Engineer: The target is a late competence development ComFB family protein from Clostridiaceae, and the binder is an antibody Fv.

Target sequence: MKVKNYMEDVVDNLIPVLLKEFTNICTCERCVADIKALALNNLKPKYVATVEGEVYTKVNELSVQFEADSISAIVDAINKVTKSPRHF

Starting design: VH: EVQLVQSGAEVKKPGASVKVSCKASGYNLNVHSTHWVRQAPGQGLEWIGGIFPLADQIKYRQKFQGRVTMTADTSTSTVYMELSSLRSEDTAVYYCARINLVEGGLILYRVVDVWGQGTLVTVSS VL: DVQVTQSPSSLSASVGDRVTITCRSSQSISPSNPFADLSWYLHKPGKAPQLLIYEISNRFSGVPDRFSGSGSGTDFTLTISSLQPEDFATYYCMQDYRKRWTFGQGTKVEIK

Predicted complex (target, then binder):
């Protein structure tokens, strides 16, 4: 039994699909990690007690409620990272 | 319930413009992509373009570049597709479609899940 | 520009037949290119298109088990294992690359 911020799973799942909407952006590991960090810092954490395999049932119920906020945080993060990438 | 309701049929002359509306209900239009597809009589499906309002991402098929404009009005939850310089070959049923999240196991995908009912645009002399 | 070609353009079949439709893309869909996807749609006259298969092989919600998708690289297949009366329609493959869509020309499945 572990406590986890399930928004990390939500953001991890959304970033790849949202990156498909953009052109002319860097998708290297550094930029993706920066996008994730910025998005998570702008989302309220949602901690749940979990065992492996059960977190996604509860996440599915809650992700519907937070879909728009999660997408907004990730889009804002993509825009910020794209303007000032740290990878060179 | 999630719905896309399109404006009614239009009859236009060559050289005119048409603006088809697609009103979204039951979800936040700003954070979803909306795409437009048409089918002319006896023809297959043809992609026109798509808009993701929050991301300020707009994509048009090259064929329509310069003739098509897509806009979104988030206050009325409506997406518009305007096609100018109409020709007879633009006669078609025009559909709007929402891209949304679906689950494939524990992985999320963005796919087309909801379509508008279609808008017949007829271009005739 | 991506081109997507379906084969055959039409076919006649009986209820219970196994039907195979192929789709070839001019652009490879590779696991190393996460921005590309291939999907299959069903379209009946007077109705909006319906999603059947996304991400090459995933059935959309409510799609019967008789529909399956497969393929890799440039070659993809939709299979209907036992054709039912409601399956007579036109089928389209669609390649999505960074949310730019290219439809195949369609395959009409008709009653023999």
């Amino acid at each position: 039994m572990k406590v986890k911020n399930y928004m990390e799973d939500v953001v991890d799942n959304l970033i790849p699909v949202l990156l498909k909407e953009f052109t002319n952006i860097c998708t290297c590991e550094r930029c993706v990690a920066d996008i994730k960090a910025l998005a998570l810092n702008n989302l309220k954490p949602k901690y749940v007690a979990t065992v492996e395999g059960e977190v996604y049932t509860k996440v599915n119920e809650l992700s519907v409620q937070f879909e728009a906020d999660s997408i907004s945080a990730i889009v804002d993060a993509i825009n910020k990272v794209t303007k000032s990438p740290r990878h060179f | 319930e999630v719905q896309l309701v399109q404006s009614g049929a239009e009859v236009k002359k060559p050289g005119a413009s048409v603006k088809v509306s697609c009103k979204a209900s039951g979800y936040n239009l700003n954070v979803h992509s909306t795409h437009w597809v048409r089918q002319a009589p006896g023809q297959g499906l043809e992609w026109i373009g798509g808009i993701f309002p929050l991301a300020d991402q707009i994509k048009y098929r090259q064929k329509f570049q310069g003739r098509v404009t897509m806009t979104a009005d988030t206050s009325t939850s409506t997406v518009y597709m305007e096609l100018s310089s109409l020709r007879s070959e633009d006669t078609a049923v025009y559909y709007c479609a929402r891209i949304n999240l679906v689950e494939g196991g524990l992985i999320l995908y963005r796919v087309v899940d909801v379509w508008g009912q279609g808008t017949l645009v007829t271009v005739s002399s | 520009d991506v081109q997507v070609t379906q084969s055959p353009s039409s076919l006649s079949a009986s209820v219970g037949d196994r039907v195979t439709i192929t789709c070839r893309s001019s652009q490879s869909i590779s696991p190393s290119n996460p921005f590309a996807d291939l999907s299959w749609y069903l379209h009946k006259p007077g109705k909006a298109p319906q999603l059947l298969i996304y991400e090459i092989s995933n059935r959309f919600s409510g799609v019967p088990d008789r529909f399956s998708g497969s393929g890799s690289g440039t070659d993809f297949t939709l299979t209907i294992s036992s054709l039912q009366p409601e399956d007579f329609a036109t089928y389209y493959c669609m390649q999505d690359y960074r949310k730019r869509w290219t439809f195949g020309q369609g395959t009409k499945v008709e009653i023999k």

How does the antibody sit?

Analyst: Every structure and binding effect here is computed, not measured. Numbering is sequential along each chain, with no antibody scheme.

Target Glu21 takes a hydrogen bond from heavy Ser33, a salt bridge from heavy Arg110 and, on its backbone, a hydrogen bond from heavy Lys59. Heavy Ala55 and Gln57 lie against neighbouring target Phe22. Heavy Val31, Phe52 and Leu54 cover a helical surface including target Leu18, Ala68, Ile71 and Val75, while the third heavy loop reaches target Asn13, Leu14 and Val17. Light Pro34, Phe35, Arg98 and Lys99 line the target from Leu19 to Phe22. This design is our first baseline.

Engineer: Does heavy S33P + heavy R110V weaken or strengthen the grip on the target?

Analyst: It weakens the predicted grip, so the baseline stays. Proline cannot supply the serine's hydrogen bond to target Glu21, and valine cannot form the arginine's salt bridge. The variant has no reliable pose, however, and neither edit can be blamed individually.

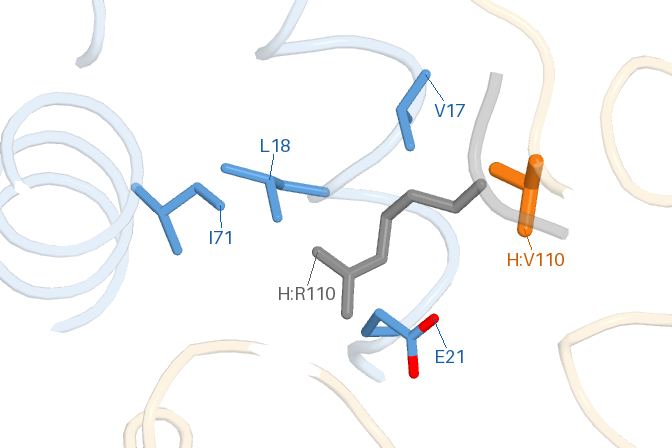
Heavy R110V beside target Val17, Leu18, Glu21 and Ile71, with the old side chain gray, the new one orange and target residues blue. The close-ups each come from a single predicted structure, whose polar contacts are dashed; the discussion ignores those that don't recur across predictions.

Engineer: Does heavy S33D + heavy Q57H improve binding?

Analyst: No, it is a large predicted regression, and its placement is uncertain. Aspartate puts a negative charge where heavy Ser33 bonds to target Glu21, so repulsion is plausible. Histidine could also disturb the contact heavy Gln57 makes with target Phe22.

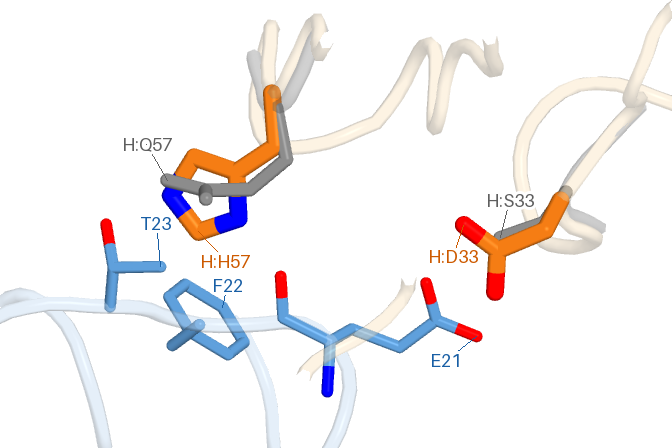
Heavy S33D + heavy Q57H laid onto the baseline pose, with target Glu21, Phe22 and Thr23.

Engineer: Is heavy S33H + heavy Q57S likely to harm binding?

Analyst: Yes, severe harm is predicted, with no dependable pose. Histidine may be too bulky for the serine's place beside target Glu21, and a serine at heavy 57 may fall short of target Phe22.

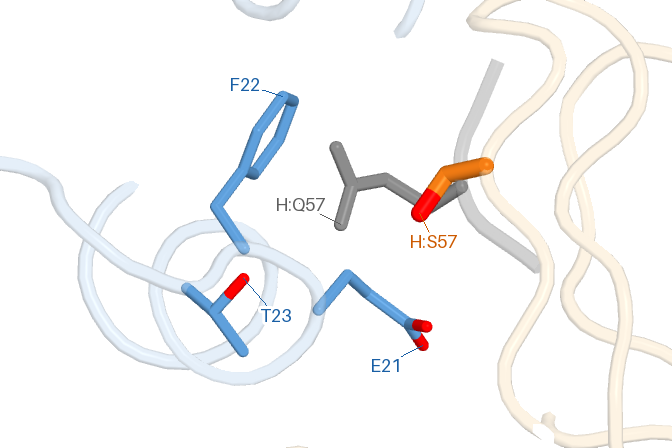
Heavy Q57S laid onto the baseline pose, with target Glu21, Phe22 and Thr23.

Engineer: Does heavy Q57W alone loosen or tighten the grip?

Analyst: It loosens the modelled grip greatly. Glutamine rests against target Phe22, whereas the tryptophan variant cannot be placed with confidence. An aromatic neighbour does not guarantee useful stacking, and there may be no room for so large a ring.

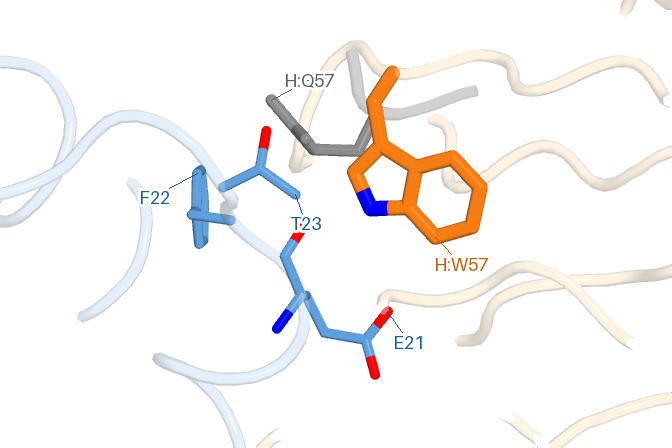
Heavy Q57W near target Glu21, Phe22 and Thr23.

Engineer: Is light F35N + light R98Y an improvement?

Analyst: No, predicted binding is neither better nor worse. Light Phe35 lies against target Leu19 and Lys20, and light Arg98 bonds to the backbone of target Phe22. Neither replacement keeps a consistent contact, which suggests these interactions are dispensable here.

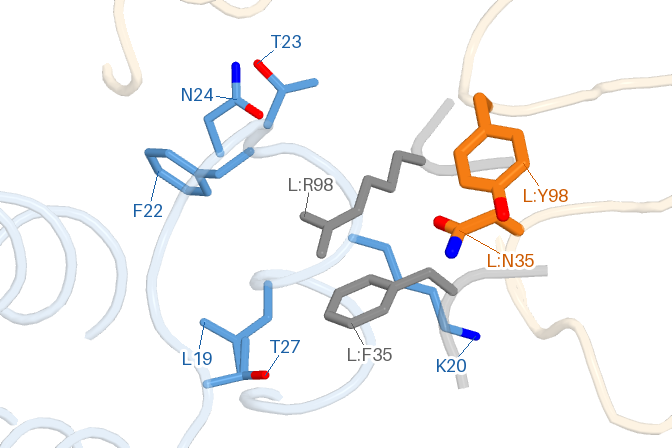
Light F35N + light R98Y with target Leu19, Lys20, Phe22, Thr23, Asn24 and Thr27.

Engineer: Would heavy L108K + light R98P be harmful?

Analyst: No, it is expected to be neutral. Lysine at heavy 108 keeps the leucine's contact with target Asn13 but loses Leu14. Proline at light 98 gives up the bond to target Phe22 and only grazes that region. Heavy Arg110 gains contact with target Lys20, while light Lys99 leaves target Lys20 and Glu21. The starting design remains the baseline.

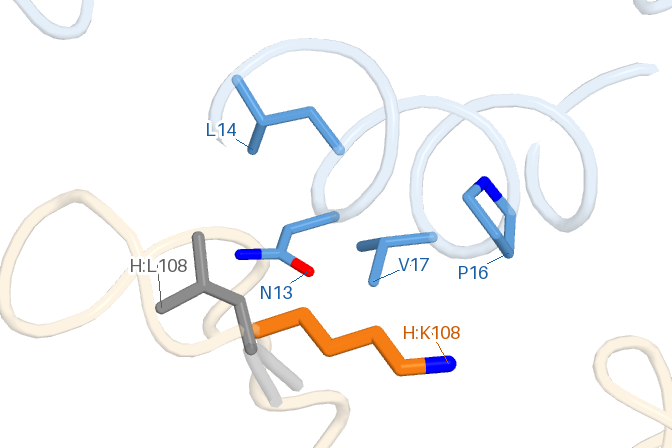
Heavy L108K beside target Asn13, Leu14, Pro16 and Val17.

Engineer: Does heavy R110S weaken or strengthen the hold?

Analyst: It strengthens the predicted hold and becomes the baseline. Arginine lies against target Val17 and Leu18 and pairs with Glu21, while serine merely brushes Val17. Those losses do not explain the gain. Burying a long, charged side chain has a cost, which the salt bridge may not repay in this setting.

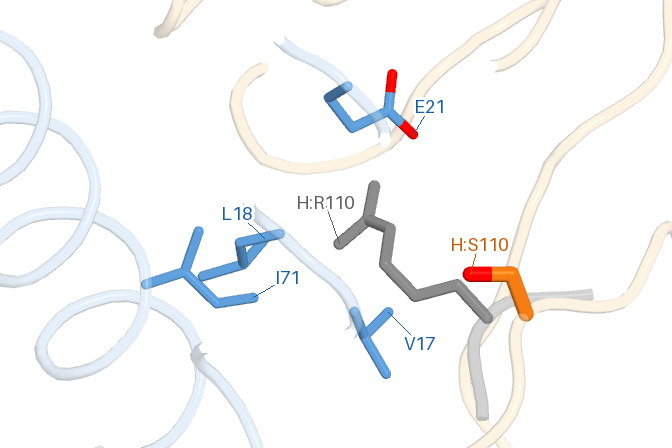
Heavy R110S with target Val17, Leu18, Glu21 and Ile71.

Engineer: Does light F35W improve on that baseline?

Analyst: No, computed binding is about level, so the edit is not kept. The larger ring stays against target Lys20 and trades Leu19 for Thr27. Elsewhere, heavy Glu103 gains a hydrogen bond to target Thr57, with no evident net benefit.

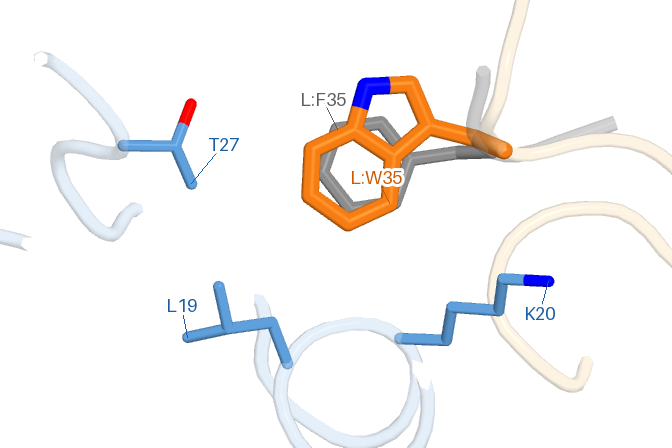
Light F35W beside target Leu19, Lys20 and Thr27.

Engineer: Is heavy V31Y + light K99S likely to hurt?

Analyst: No, it is predicted to help, and both edits carry forward. Tyrosine at heavy 31 meets target Ala68 and Ile71 as valine does, perhaps covering them more fully. Light Lys99 rests against target Lys20 and Glu21, whereas serine hydrogen-bonds to Glu21. Light Asp96 also gains a salt bridge to target Lys20, possibly because a competing positive charge is gone. The round does not separate the two edits' contributions.

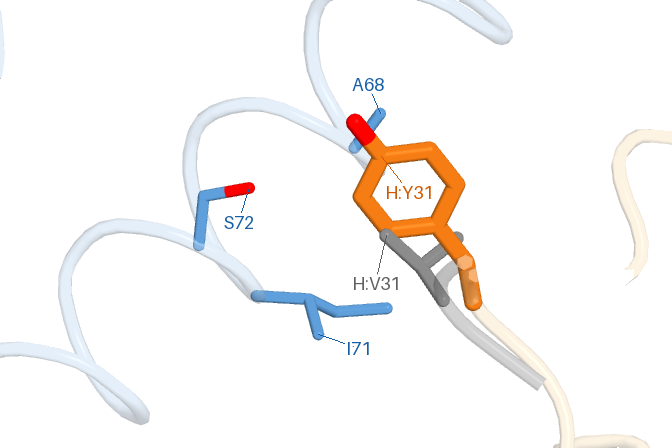
Heavy V31Y with target Ala68, Ile71 and Ser72.

Engineer: Which way does light D96Q + light S99K move the grip?

Analyst: The predicted grip is far weaker, with no trustworthy pose, so the baseline holds. Glutamine lacks the charge that pairs light Asp96 with target Lys20, and lysine removes the hydroxyl that bonds to target Glu21. Earlier baselines accommodate light Lys99, so its return may be especially costly without the nearby acid.

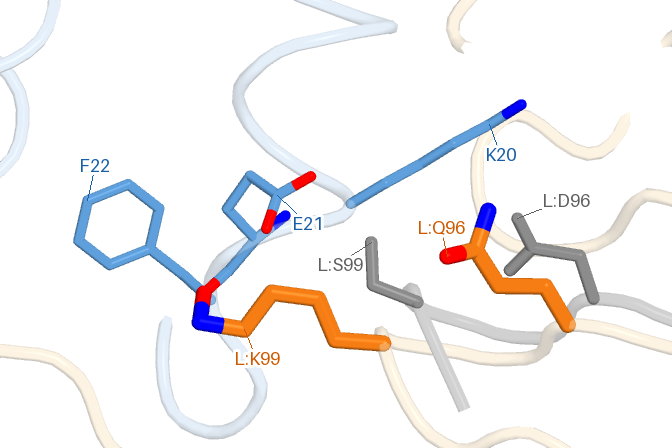
Light D96Q + light S99K near target Lys20, Glu21 and Phe22.

Engineer: Does light R98Q + light S99E represent an improvement?

Analyst: No, it is a steep computed regression, and the pose is unresolved. Light Arg98 and Ser99 bond to the target's Phe22 backbone and Glu21, respectively. Other pairs replace that arginine without penalty, so suspicion falls on the new glutamate repelling target Glu21, though that edit is not isolated.

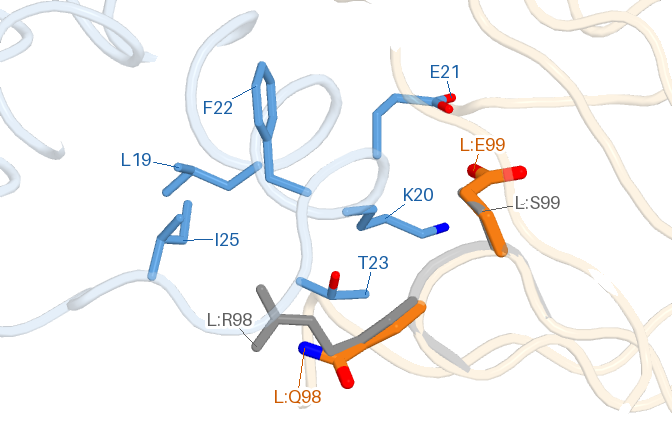
Light R98Q + light S99E with target Leu19, Lys20, Glu21, Phe22, Thr23 and Ile25.

Engineer: Is heavy L54V + heavy S110R likely to be harmful?

Analyst: No, it is predicted to be beneficial, and this becomes the baseline. Heavy Leu54 presses against target Ile71 and Val75, while the shorter valine only skims them and Ser72. At heavy 110, arginine turns the serine's faint touch on target Val17 and Lys20 into packing and restores the Glu21 salt bridge. Heavy Ala55 takes over target Val75 from heavy Phe52, light Ser99 settles against target Glu21, and light Asp96 loses its bridge to target Lys20.

Since removing this arginine helps in an earlier round, either its value depends on its surroundings, now including light Ser99, or the valine outweighs its cost.

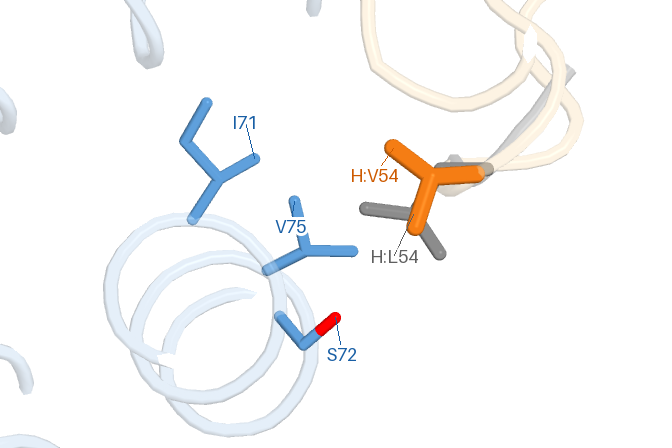
Heavy L54V beside target Ile71, Ser72 and Val75.

Engineer: Does heavy Y31R + heavy S33T weaken or strengthen binding?

Analyst: It weakens predicted binding and is dropped. Arginine at heavy 31 keeps target Ala68 and adds hydrogen bonds to its backbone and to target Ser72, but loses Ile71. Threonine preserves the bond to target Glu21. The new polar bonds may not repay the lost hydrophobic cover, or threonine's extra methyl may crowd its site.

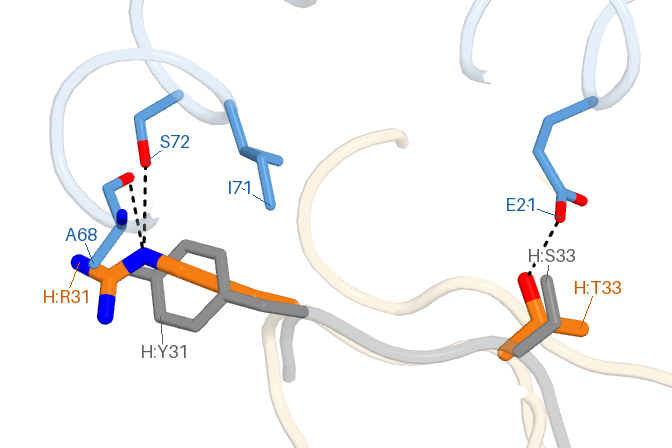
Heavy Y31R + heavy S33T with target Glu21, Ala68, Ile71 and Ser72.

Engineer: Is heavy L106Y an improvement?

Analyst: No, modelled binding is much the same. In the current baseline the leucine rests on target Thr57, and tyrosine does likewise, finding no new partner for its ring or hydroxyl. Leucine stays.

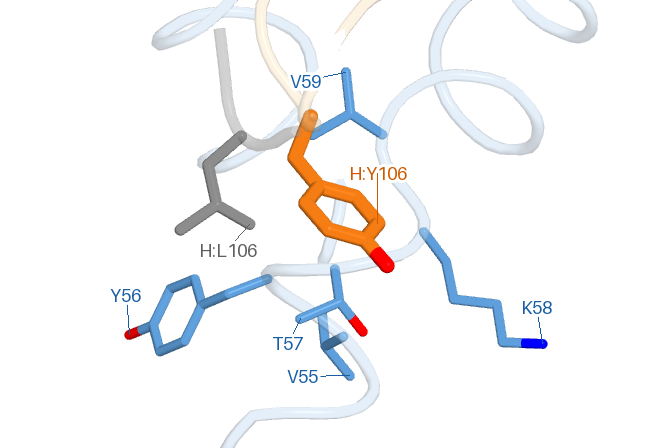
Heavy L106Y near target Val55, Tyr56, Thr57, Lys58 and Val59.

Engineer: Would heavy L101Y + heavy E103Y damage binding?

Analyst: No, the prediction is neutral, and the baseline is unchanged. Either side chain at heavy 101 meets target Val17. Heavy Glu103 hardly reaches target Thr57 and Asn60, while its replacement lies against target Asn13. More aromatic surface on this loop appears to add little.

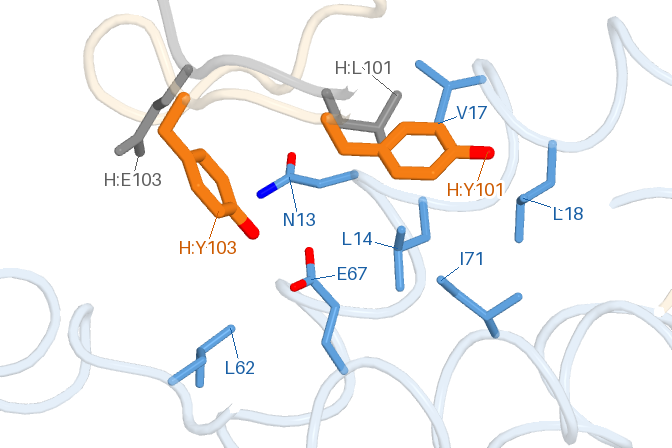
Heavy L101Y + heavy E103Y with target Asn13, Leu14, Val17, Leu18, Leu62, Glu67 and Ile71.

Engineer: Does heavy K59N + light S99Y tighten or loosen the hold?

Analyst: It loosens the predicted hold sharply. Heavy 59 exchanges its bond to the target Glu21 backbone for one to Thr23. Tyrosine at light 99 still touches target Glu21 but loses the serine's hydrogen bond, instead bonding backbone to backbone with target Lys20. Light Arg98 also loses its bond to target Phe22. The new bonds seem poor substitutes for those around target Glu21.

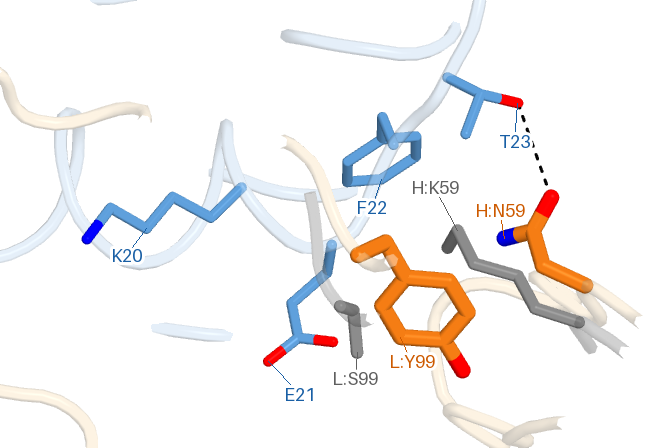
Heavy K59N + light S99Y beside target Lys20, Glu21, Phe22 and Thr23.

Engineer: Does light P34N improve binding?

Analyst: No, expected binding is essentially unchanged, so proline stays. It only brushes target Lys20 in this baseline, while asparagine makes a backbone hydrogen bond to that residue. Such a bond may gain little if it simply replaces one to water.

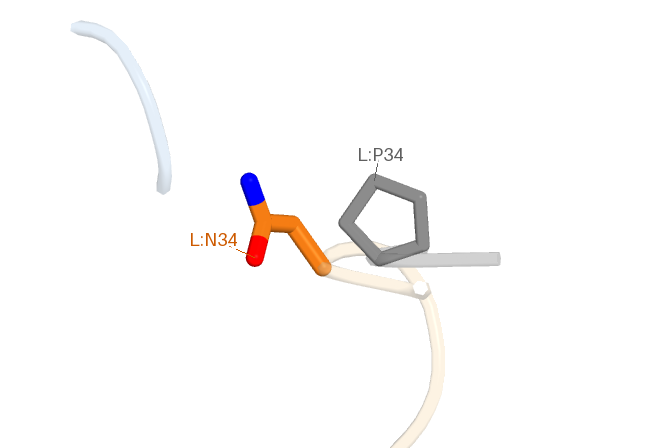
Light P34N, with no target residue near enough to be drawn.

Engineer: Which design ranks best overall?

Analyst: The one carrying heavy V31Y + heavy L54V + light K99S, with heavy Arg110 as at the start. Its predicted binding is far better than the starting design's, and its interface is modelled with confidence.

Its sequence: VH: EVQLVQSGAEVKKPGASVKVSCKASGYNLNYHSTHWVRQAPGQGLEWIGGIFPVADQIKYRQKFQGRVTMTADTSTSTVYMELSSLRSEDTAVYYCARINLVEGGLILYRVVDVWGQGTLVTVSS VL: DVQVTQSPSSLSASVGDRVTITCRSSQSISPSNPFADLSWYLHKPGKAPQLLIYEISNRFSGVPDRFSGSGSGTDFTLTISSLQPEDFATYYCMQDYRSRWTFGQGTKVEIK

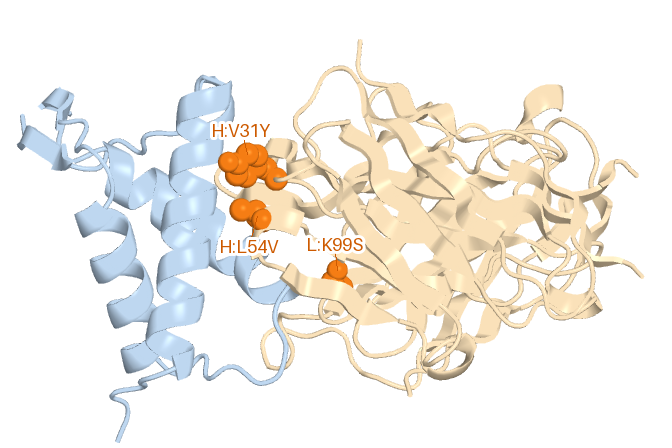
The whole final complex, with the target pale blue, the binder pale orange and side chains that differ from the start as orange spheres.

Engineer: What does this target want from a binder?

Analyst: The predictions favor hydrogen-bond donors around target Glu21: small serines at heavy 33 and light 99, with heavy Lys59 reaching its backbone. Heavy Arg110 adds a salt bridge, although serine does better there in one setting.

Around that centre, they favor well-fitted packing: heavy Tyr31 on target Ala68 and Ile71, heavy Phe52 on target Leu18, heavy Ala55 and Gln57 on target Phe22, and a compact valine at heavy 54. Support for most of these comes from paired edits or contacts alone. Heavy 101, 103, 106 and 108 and light 34, 35 and 98 each tolerate some substitution without predicted gain.

The clearest thing to avoid is tryptophan at heavy 57. The paired edits also argue against acidic or bulky side chains at heavy 33 and light 99, and against removing light Asp96 while placing lysine at light 99. Additional contacts elsewhere are no assurance of better predicted binding, so preserve the fit around target Glu21 and Phe22 first.